Side-chain changes in a minibinder designed against a CesT family chaperone

The target was a CesT family type III secretion system chaperone from an unclassified Bordetella.

Target sequence: MLTNVDPRAVLRKFGQGIGLTDLALDAEGHCYLSFDEMVVEIRLHEEAGRFTASSQIATLPPKAGELLLTRYHALNYLGLVMGSGAIGADPSTLAVHYLQHIPLRGLDETIFSKAMTMMVNRVEKLTHWLATEPPEAAVSSENERMNAFMLSLHA

Starting minibinder sequence: MIVPLEILGSPVPVELSPAARVPGAFGRSRRVYALPPVGMPPSLSPEERARIRRELPLIFAEAQRRISPDDDDPEDLARALREVAARRAR

Predicted structure:
Amino acid sequence: MLTNVDPRAVLRKFGQGIGLTDLALDAEGHCYLSFDEMVVEIRLHEEAGRFTASSQIATLPPKAGELLLTRYHALNYLGLVMGSGAIGADPSTLAVHYLQHIPLRGLDETIFSKAMTMMVNRVEKLTHWLATEPPEAAVSSENERMNAFMLSLHA
Amino acid sequence: MIVPLEILGSPVPVELSPAARVPGAFGRSRRVYALPPVGMPPSLSPEERARIRRELPLIFAEAQRRISPDDDDPEDLARALREVAARRAR
Repeated sequence: MLTNVDPRAVLRKFGQGIGLTDLALDAEGHCYLSFDEMVVEIRLHEEAGRFTASSQIATLPPKAGELLLTRYHALNYLGLVMGSGAIGADPSTLAVHYLQHIPLRGLDETIFSKAMTMMVNRVEKLTHWLATEPPEAAVSSENERMNAFMLSLHA
Repeated sequence: MIVPLEILGSPVPVELSPAARVPGAFGRSRRVYALPPVGMPPSLSPEERARIRRELPLIFAEAQRRISPDDDDPEDLARALREVAARRAR
């Protein structure tokens, strides 16, 4: 183990702090939380020294056009530049996810809780924006919209 | 509470915990549930179990969209879960 952190105890203490007694990983190292209709999957990658939190933010249409796919690539690029998590699509379900890593090094329930709050708020904003702001064919206008939104998401 | 759901043709008992609340955007709290580990019939193949594990979060999300954000009554969520599971099975 690369750290002295007990990730299962961190998860349990996080749950106790929000009123979920006995919050635990399942046999595969996964935990699912719903915040209203938003589902966050937490996975422990102990050898990699991190948790991963992921949540669906959109669904690709069966024949997603070049414009929409370019938007997702650009949003992921801007997220990486601004220090957020990653955006990716599951090809079997067409679900688009936002993912954040939560390093185990120095982790406690306070840091975990702040990371989860940030995750949930970003997923909520991403989901809403993607549903209400269709991509624009004019590249300069689309880039302006994406930059403004991503700057706000990371403010 | 245990809610027997039919998911992808299989009876799946889902243990529903009491709702918790955390601060949310715009001054409104978010209702939080931990999705339980799913007890599955031992006759199911690994592929069938994997499909059910992927289906449960989708059922939960849809069910919560069907009840009031302020409704913490576990019976209302249980009813919504059963309705959504049945619809997705069609």

Nothing was measured experimentally; all structures and effects on binding were computed predictions.

The interface after the binder changes Ala20→Gln/Leu35→Glu was predicted to be far less stable than in the starting design, the first template. Ala20 had rested against target Gly19 and Leu20, and Leu35 had made backbone and packing contacts with target Tyr32. The candidate could not be placed reliably, perhaps because polar side chains suited these sites poorly.

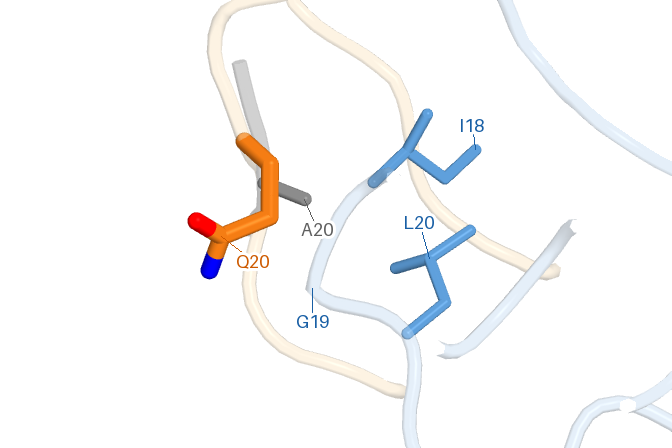
Ala20→Gln beside target Ile18, Gly19 and Leu20, with the old side chain gray, the new one orange and target residues blue. Dashes in these pictures mark polar contacts in a single prediction; only those that persist from model to model count as bonds in the text.

Val22→Ala likely made the binder far looser than the template. Val22 had contacted target Ile18 and Phe35, and no dependable binding mode emerged with alanine, which was probably too small to cover this hydrophobic patch.

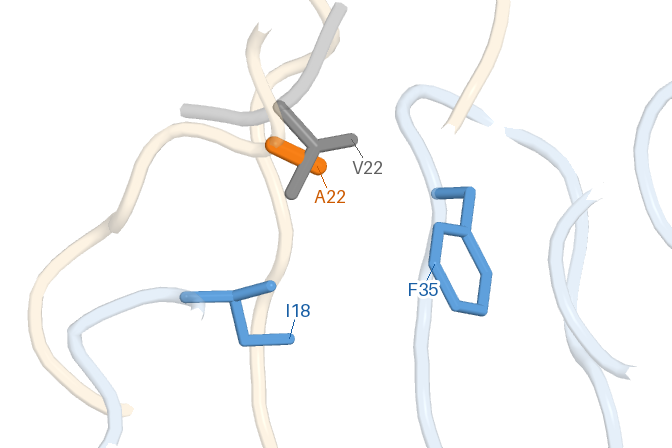
Val22→Ala with target Ile18 and Phe35.

Introducing Arg31→Asn sharply lowered the predicted affinity. Arg31 had hydrogen-bonded to target Asp36 through its backbone, which asparagine also possesses, so the contacts did not explain why the candidate's placement became uncertain.

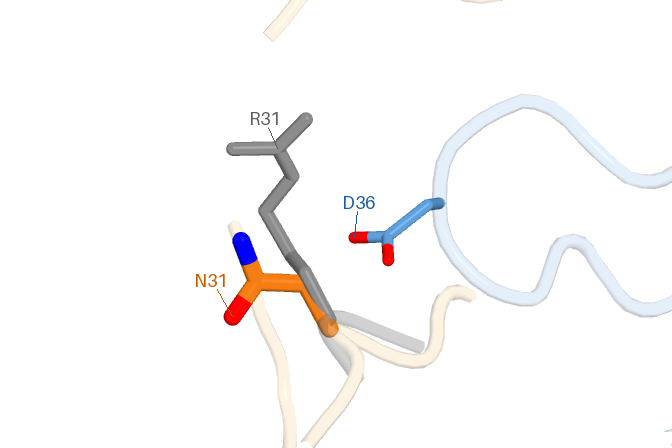
Arg31→Asn next to target Asp36.

The binder with Tyr33→Phe/Pro57→Glu was expected to bind far less avidly than the template. Tyr33 had paired with the backbone of target Ser34, while Pro57, in the binder's helix, had lain against target Tyr32 and Val39. No reliable complex was obtained. Burial of a carboxylate was a possible cause, although the changes were not separated.

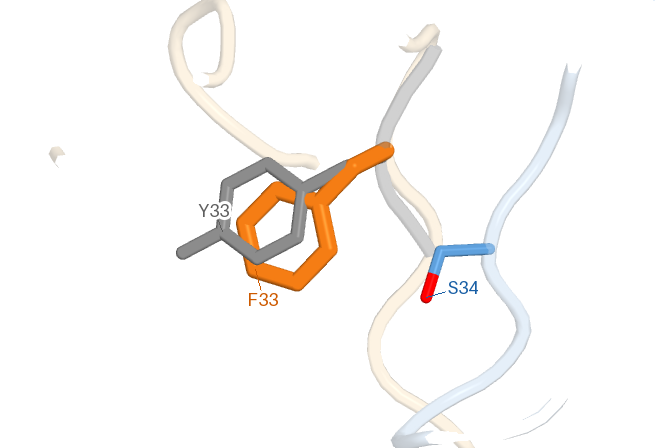
Tyr33→Phe next to target Ser34.

Pro57→Val yielded a tighter binder in the prediction and became the template. Valine kept the contacts with target Tyr32 and Val39, and the backbone of binder Tyr33 gained a hydrogen bond to target Ser34. Valine may have fitted this nonpolar surface while distorting the helix less than proline.

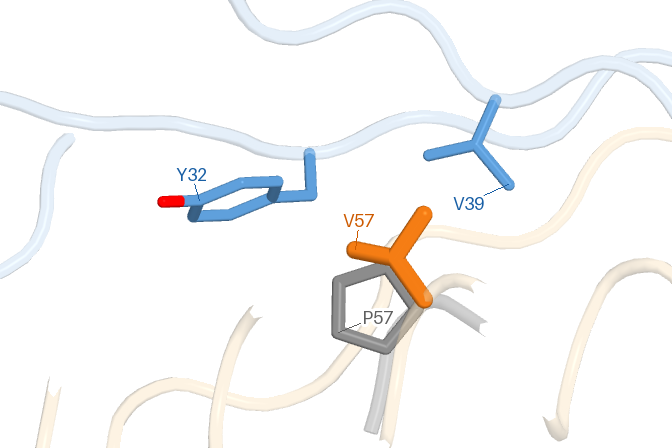
Pro57→Val with target Tyr32 and Val39.

The modelled interface after Val22→Met/Pro37→Val was more stable, and both changes were carried forward. Met22 still covered target Ile18 and Phe35, and Val37 only grazed target Asp26 and Tyr32. Binder Leu35 lost its packing against target Tyr32, but binder Arg53 gained a salt bridge to target Asp26 and contacts with Glu28 and His30. Better hydrophobic filling or the engagement of Arg53 could have helped; neither change could be credited alone.

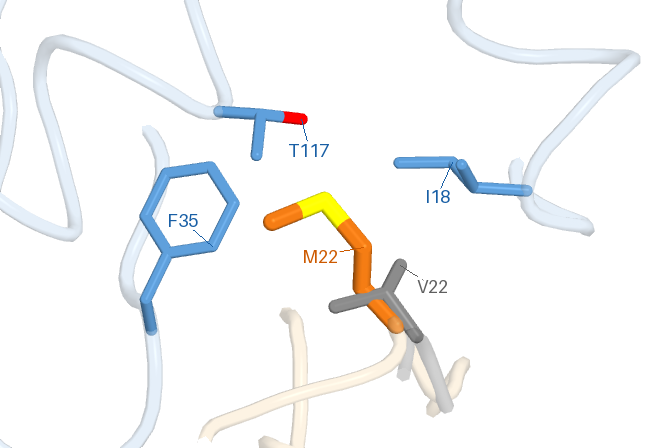
Val22→Met among target Ile18, Phe35 and Thr117.

Pro36→Ser was predicted to make the binder tighter and joined the template. Neither residue contacted the target consistently. Binder Phe60 came against target Tyr32 as binder Arg53 lost its packing there, and binder Gln64 lost a hydrogen bond to the backbone of target Asp36. The benefit was presumably indirect, perhaps through a less constrained strand.

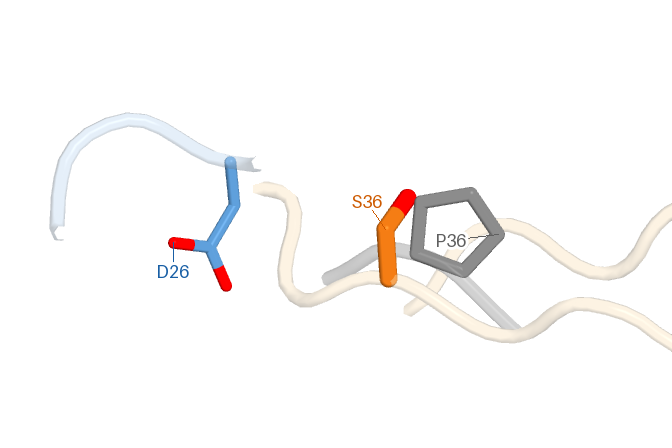
Pro36→Ser with target Asp26.

Introducing Leu56→Met left the predicted affinity about the same, and the template was retained. Both side chains lay against target Tyr32, suggesting that either hydrophobic residue served, although binder Phe60 lost contact with that ring.

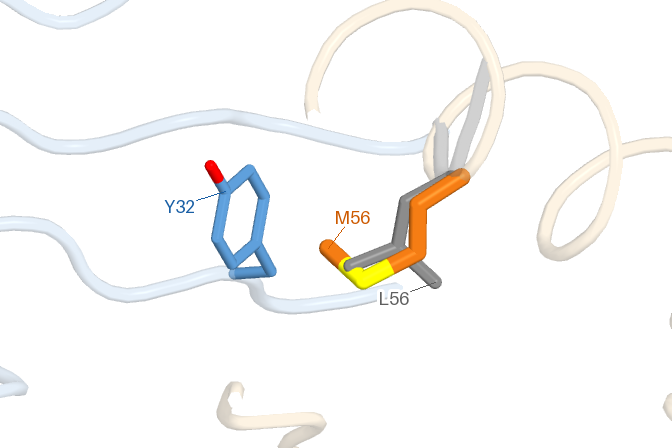
Leu56→Met beside target Tyr32.

The binder with Tyr33→Arg was expected to bind about as avidly as the template and was not adopted. Its backbone hydrogen bonds to target Ser34 persisted, consistent with a position acting through the main chain. Binder Leu58 reached target Thr93, while binder Arg30 left target Val120. This tolerance pointed to Glu57 as the likelier liability in Tyr33→Phe/Pro57→Glu.

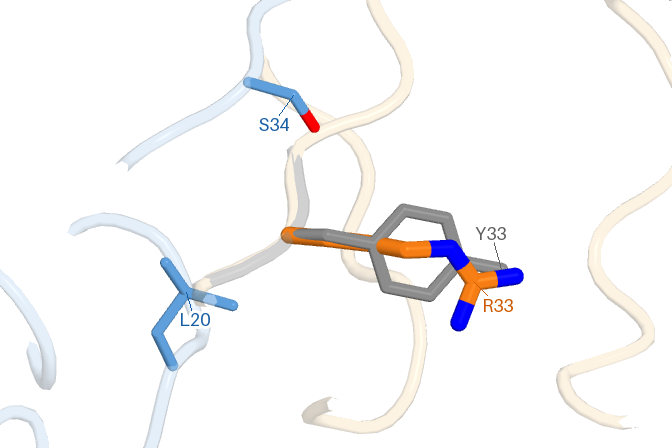
Tyr33→Arg with target Leu20 and Ser34.

Arg30→Gln/Val37→Glu yielded a looser binder in the prediction and was discarded. Arg30 had formed salt bridges with target Asp36 and Glu124 and touched Val120; glutamine touched Asp36 and hydrogen-bonded to Glu124. Binder Glu37 replaced a marginal contact with a negative charge near target Asp26 and Glu28. Either this repulsion or the lost salt bridges could have been responsible.

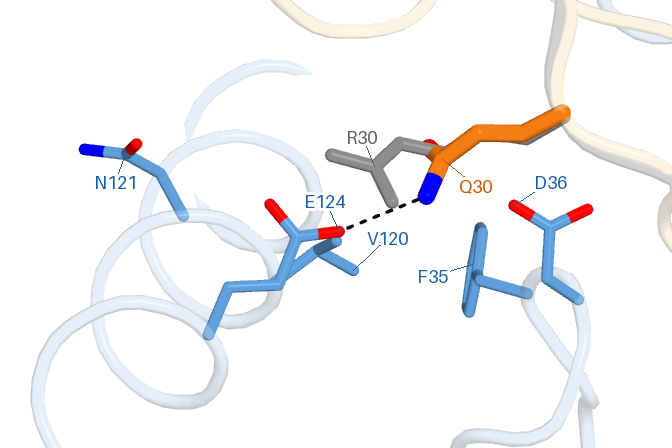
Arg30→Gln with target Phe35, Asp36, Val120, Asn121 and Glu124.

The computed interface after Leu35→Arg/Arg53→Met was far less stable, so the template stood. Arg35 kept the backbone pairing with target Tyr32 and also leaned against it. Met53 touched the same tyrosine but lacked arginine's hydrogen bond to it, its salt bridges with target Asp26 and Glu28, and its contact with His30. Binder Leu56 and Phe60 lost contact with the tyrosine. Lost charge pairing and crowding at that ring may have outweighed new contacts with target Phe14 and Asp36.

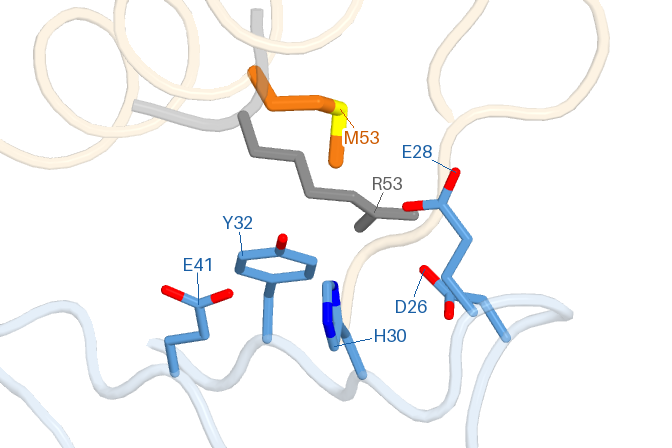
Arg53→Met with target Asp26, Glu28, His30, Tyr32 and Glu41.

Arg31→Asp/Ala34→Tyr was predicted to make the binder far looser and was not kept. Asp31 preserved the backbone hydrogen bonds to target Asp36. Where alanine had made only glancing contact, Tyr34 lay across target Leu20, Asp22 and Leu23 and hydrogen-bonded to the Asp22 backbone. Binder Arg30, however, lost its packing against target Asp36 and Val120. An acidic side chain near Asp36 may have been unfavorable, though its effect was not isolated.

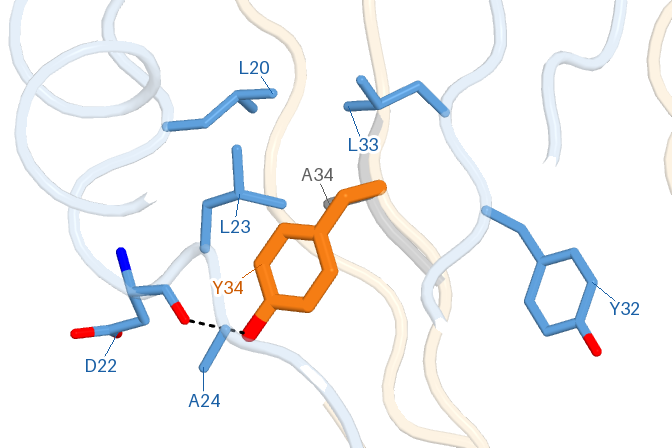
Ala34→Tyr with target Leu20, Asp22, Leu23, Ala24, Tyr32 and Leu33.

Introducing Gln64→Glu roughly preserved the predicted affinity, and the template was unchanged. Glutamate kept the hydrogen bond to target Ser34 and the contact with Glu37, plausibly because it resembles glutamine in shape and also accepts hydrogen bonds. Added packing against target Leu33, Ser34 and Thr93 brought no evident benefit.

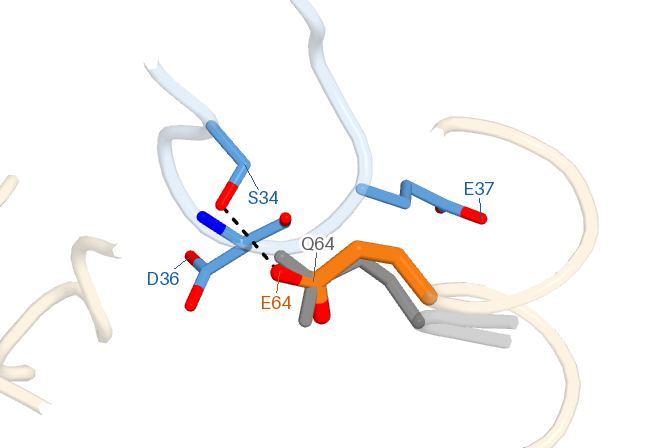
Gln64→Glu beside target Ser34, Asp36 and Glu37.

The binder with Ala34→Trp/Arg65→Gln was expected to bind about as avidly as the template and was set aside. Trp34 spread much further than alanine, over target Leu20, Asp22, Leu23, Ala24 and Leu33. Gln65 kept arginine's contact with target Glu37, and binder Leu56 left target Tyr32. Bulk at binder position 34 thus seemed tolerable, implicating Asp31 more than Tyr34 in the earlier pair.

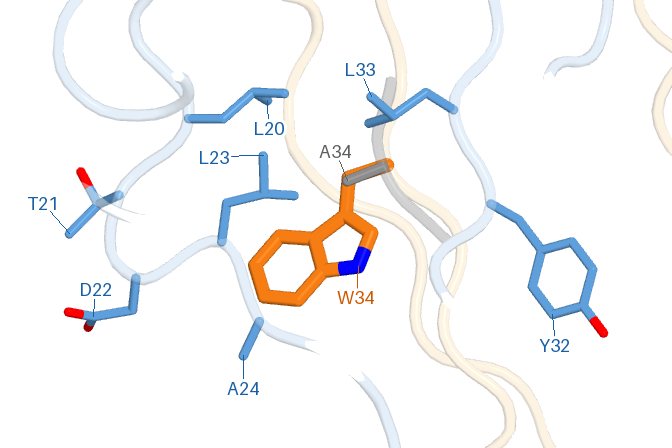
Ala34→Trp with target Leu20 through Ala24, Tyr32 and Leu33.

Leu35→Asp/Val57→Leu yielded a far looser binder in the prediction and was rejected. Leu35 had paired with the backbone of target Tyr32, and Val57 had sat against target Tyr32 and Val39; the candidate had no trustworthy bound arrangement. Every charged replacement of Leu35 accompanied a large loss, but always with another change, so crowding by Leu57 remained possible.

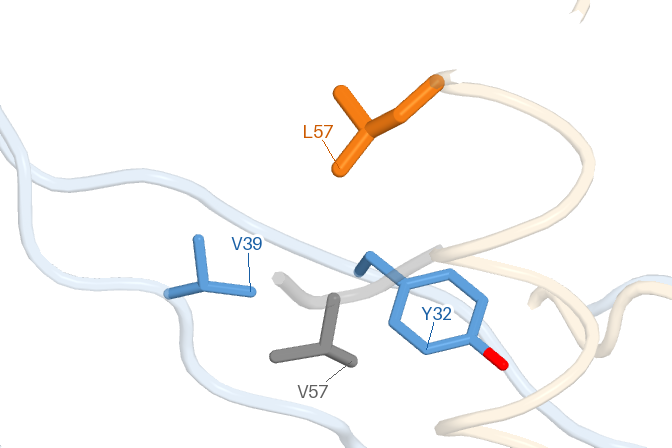
Val57→Leu, laid onto the template's pose, with target Tyr32 and Val39.

The modelled interface after Arg30→Leu was about as stable as before, and the template was kept. Leucine gave up the salt bridges but nestled against target Phe35, Asp36 and Glu124. Binder Arg28 took over the bridge to target Glu124, and binder Ala25 and Phe26 reached target Asn121 and Lys125, respectively. The charge at position 30 therefore appeared replaceable, making repulsion the likelier problem in Arg30→Gln/Val37→Glu.

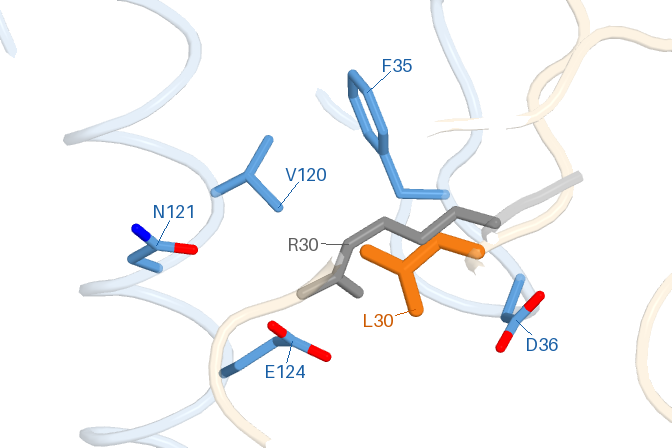
Arg30→Leu with target Phe35, Asp36, Val120, Asn121 and Glu124.

The best design carried Val22→Met/Pro36→Ser/Pro37→Val/Pro57→Val and was predicted to bind far better than the starting design, with a confidently modelled interface.

Final sequence: MIVPLEILGSPVPVELSPAARMPGAFGRSRRVYALSVVGMPPSLSPEERARIRRELVLIFAEAQRRISPDDDDPEDLARALREVAARRAR

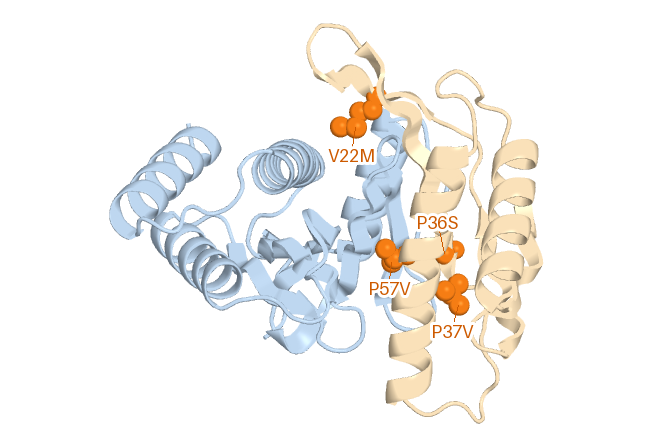
The final complex, with the target pale blue, the binder pale orange and side chains differing from the start as orange spheres.

Overall, the predictions favored a binder strand whose residues 31, 33 and 35 paired with the backbone of target Asp36, Ser34 and Tyr32, flanked by hydrophobic contacts. Binder Met22 and Val32 covered target Phe35, with Met22 also reaching Ile18, while Val57, Phe60 and leucine or methionine at 56 gathered around target Tyr32. Binder Arg49 and Arg53 complemented the acidic target loop bearing Asp26 and Glu28, and binder Arg54 paired with target Asp90. Serine at binder position 36 and valine at 57 were preferred to proline, whereas positions 30, 33, 34, 64 and 65 each accepted a substitution without gain. The predictions disfavored shrinking residue 22 to alanine and replacing Arg31. On the less certain evidence of paired changes, they also argued against glutamine at 20, charge at 35, acidic residues at 37 or 57, and removal of Arg53.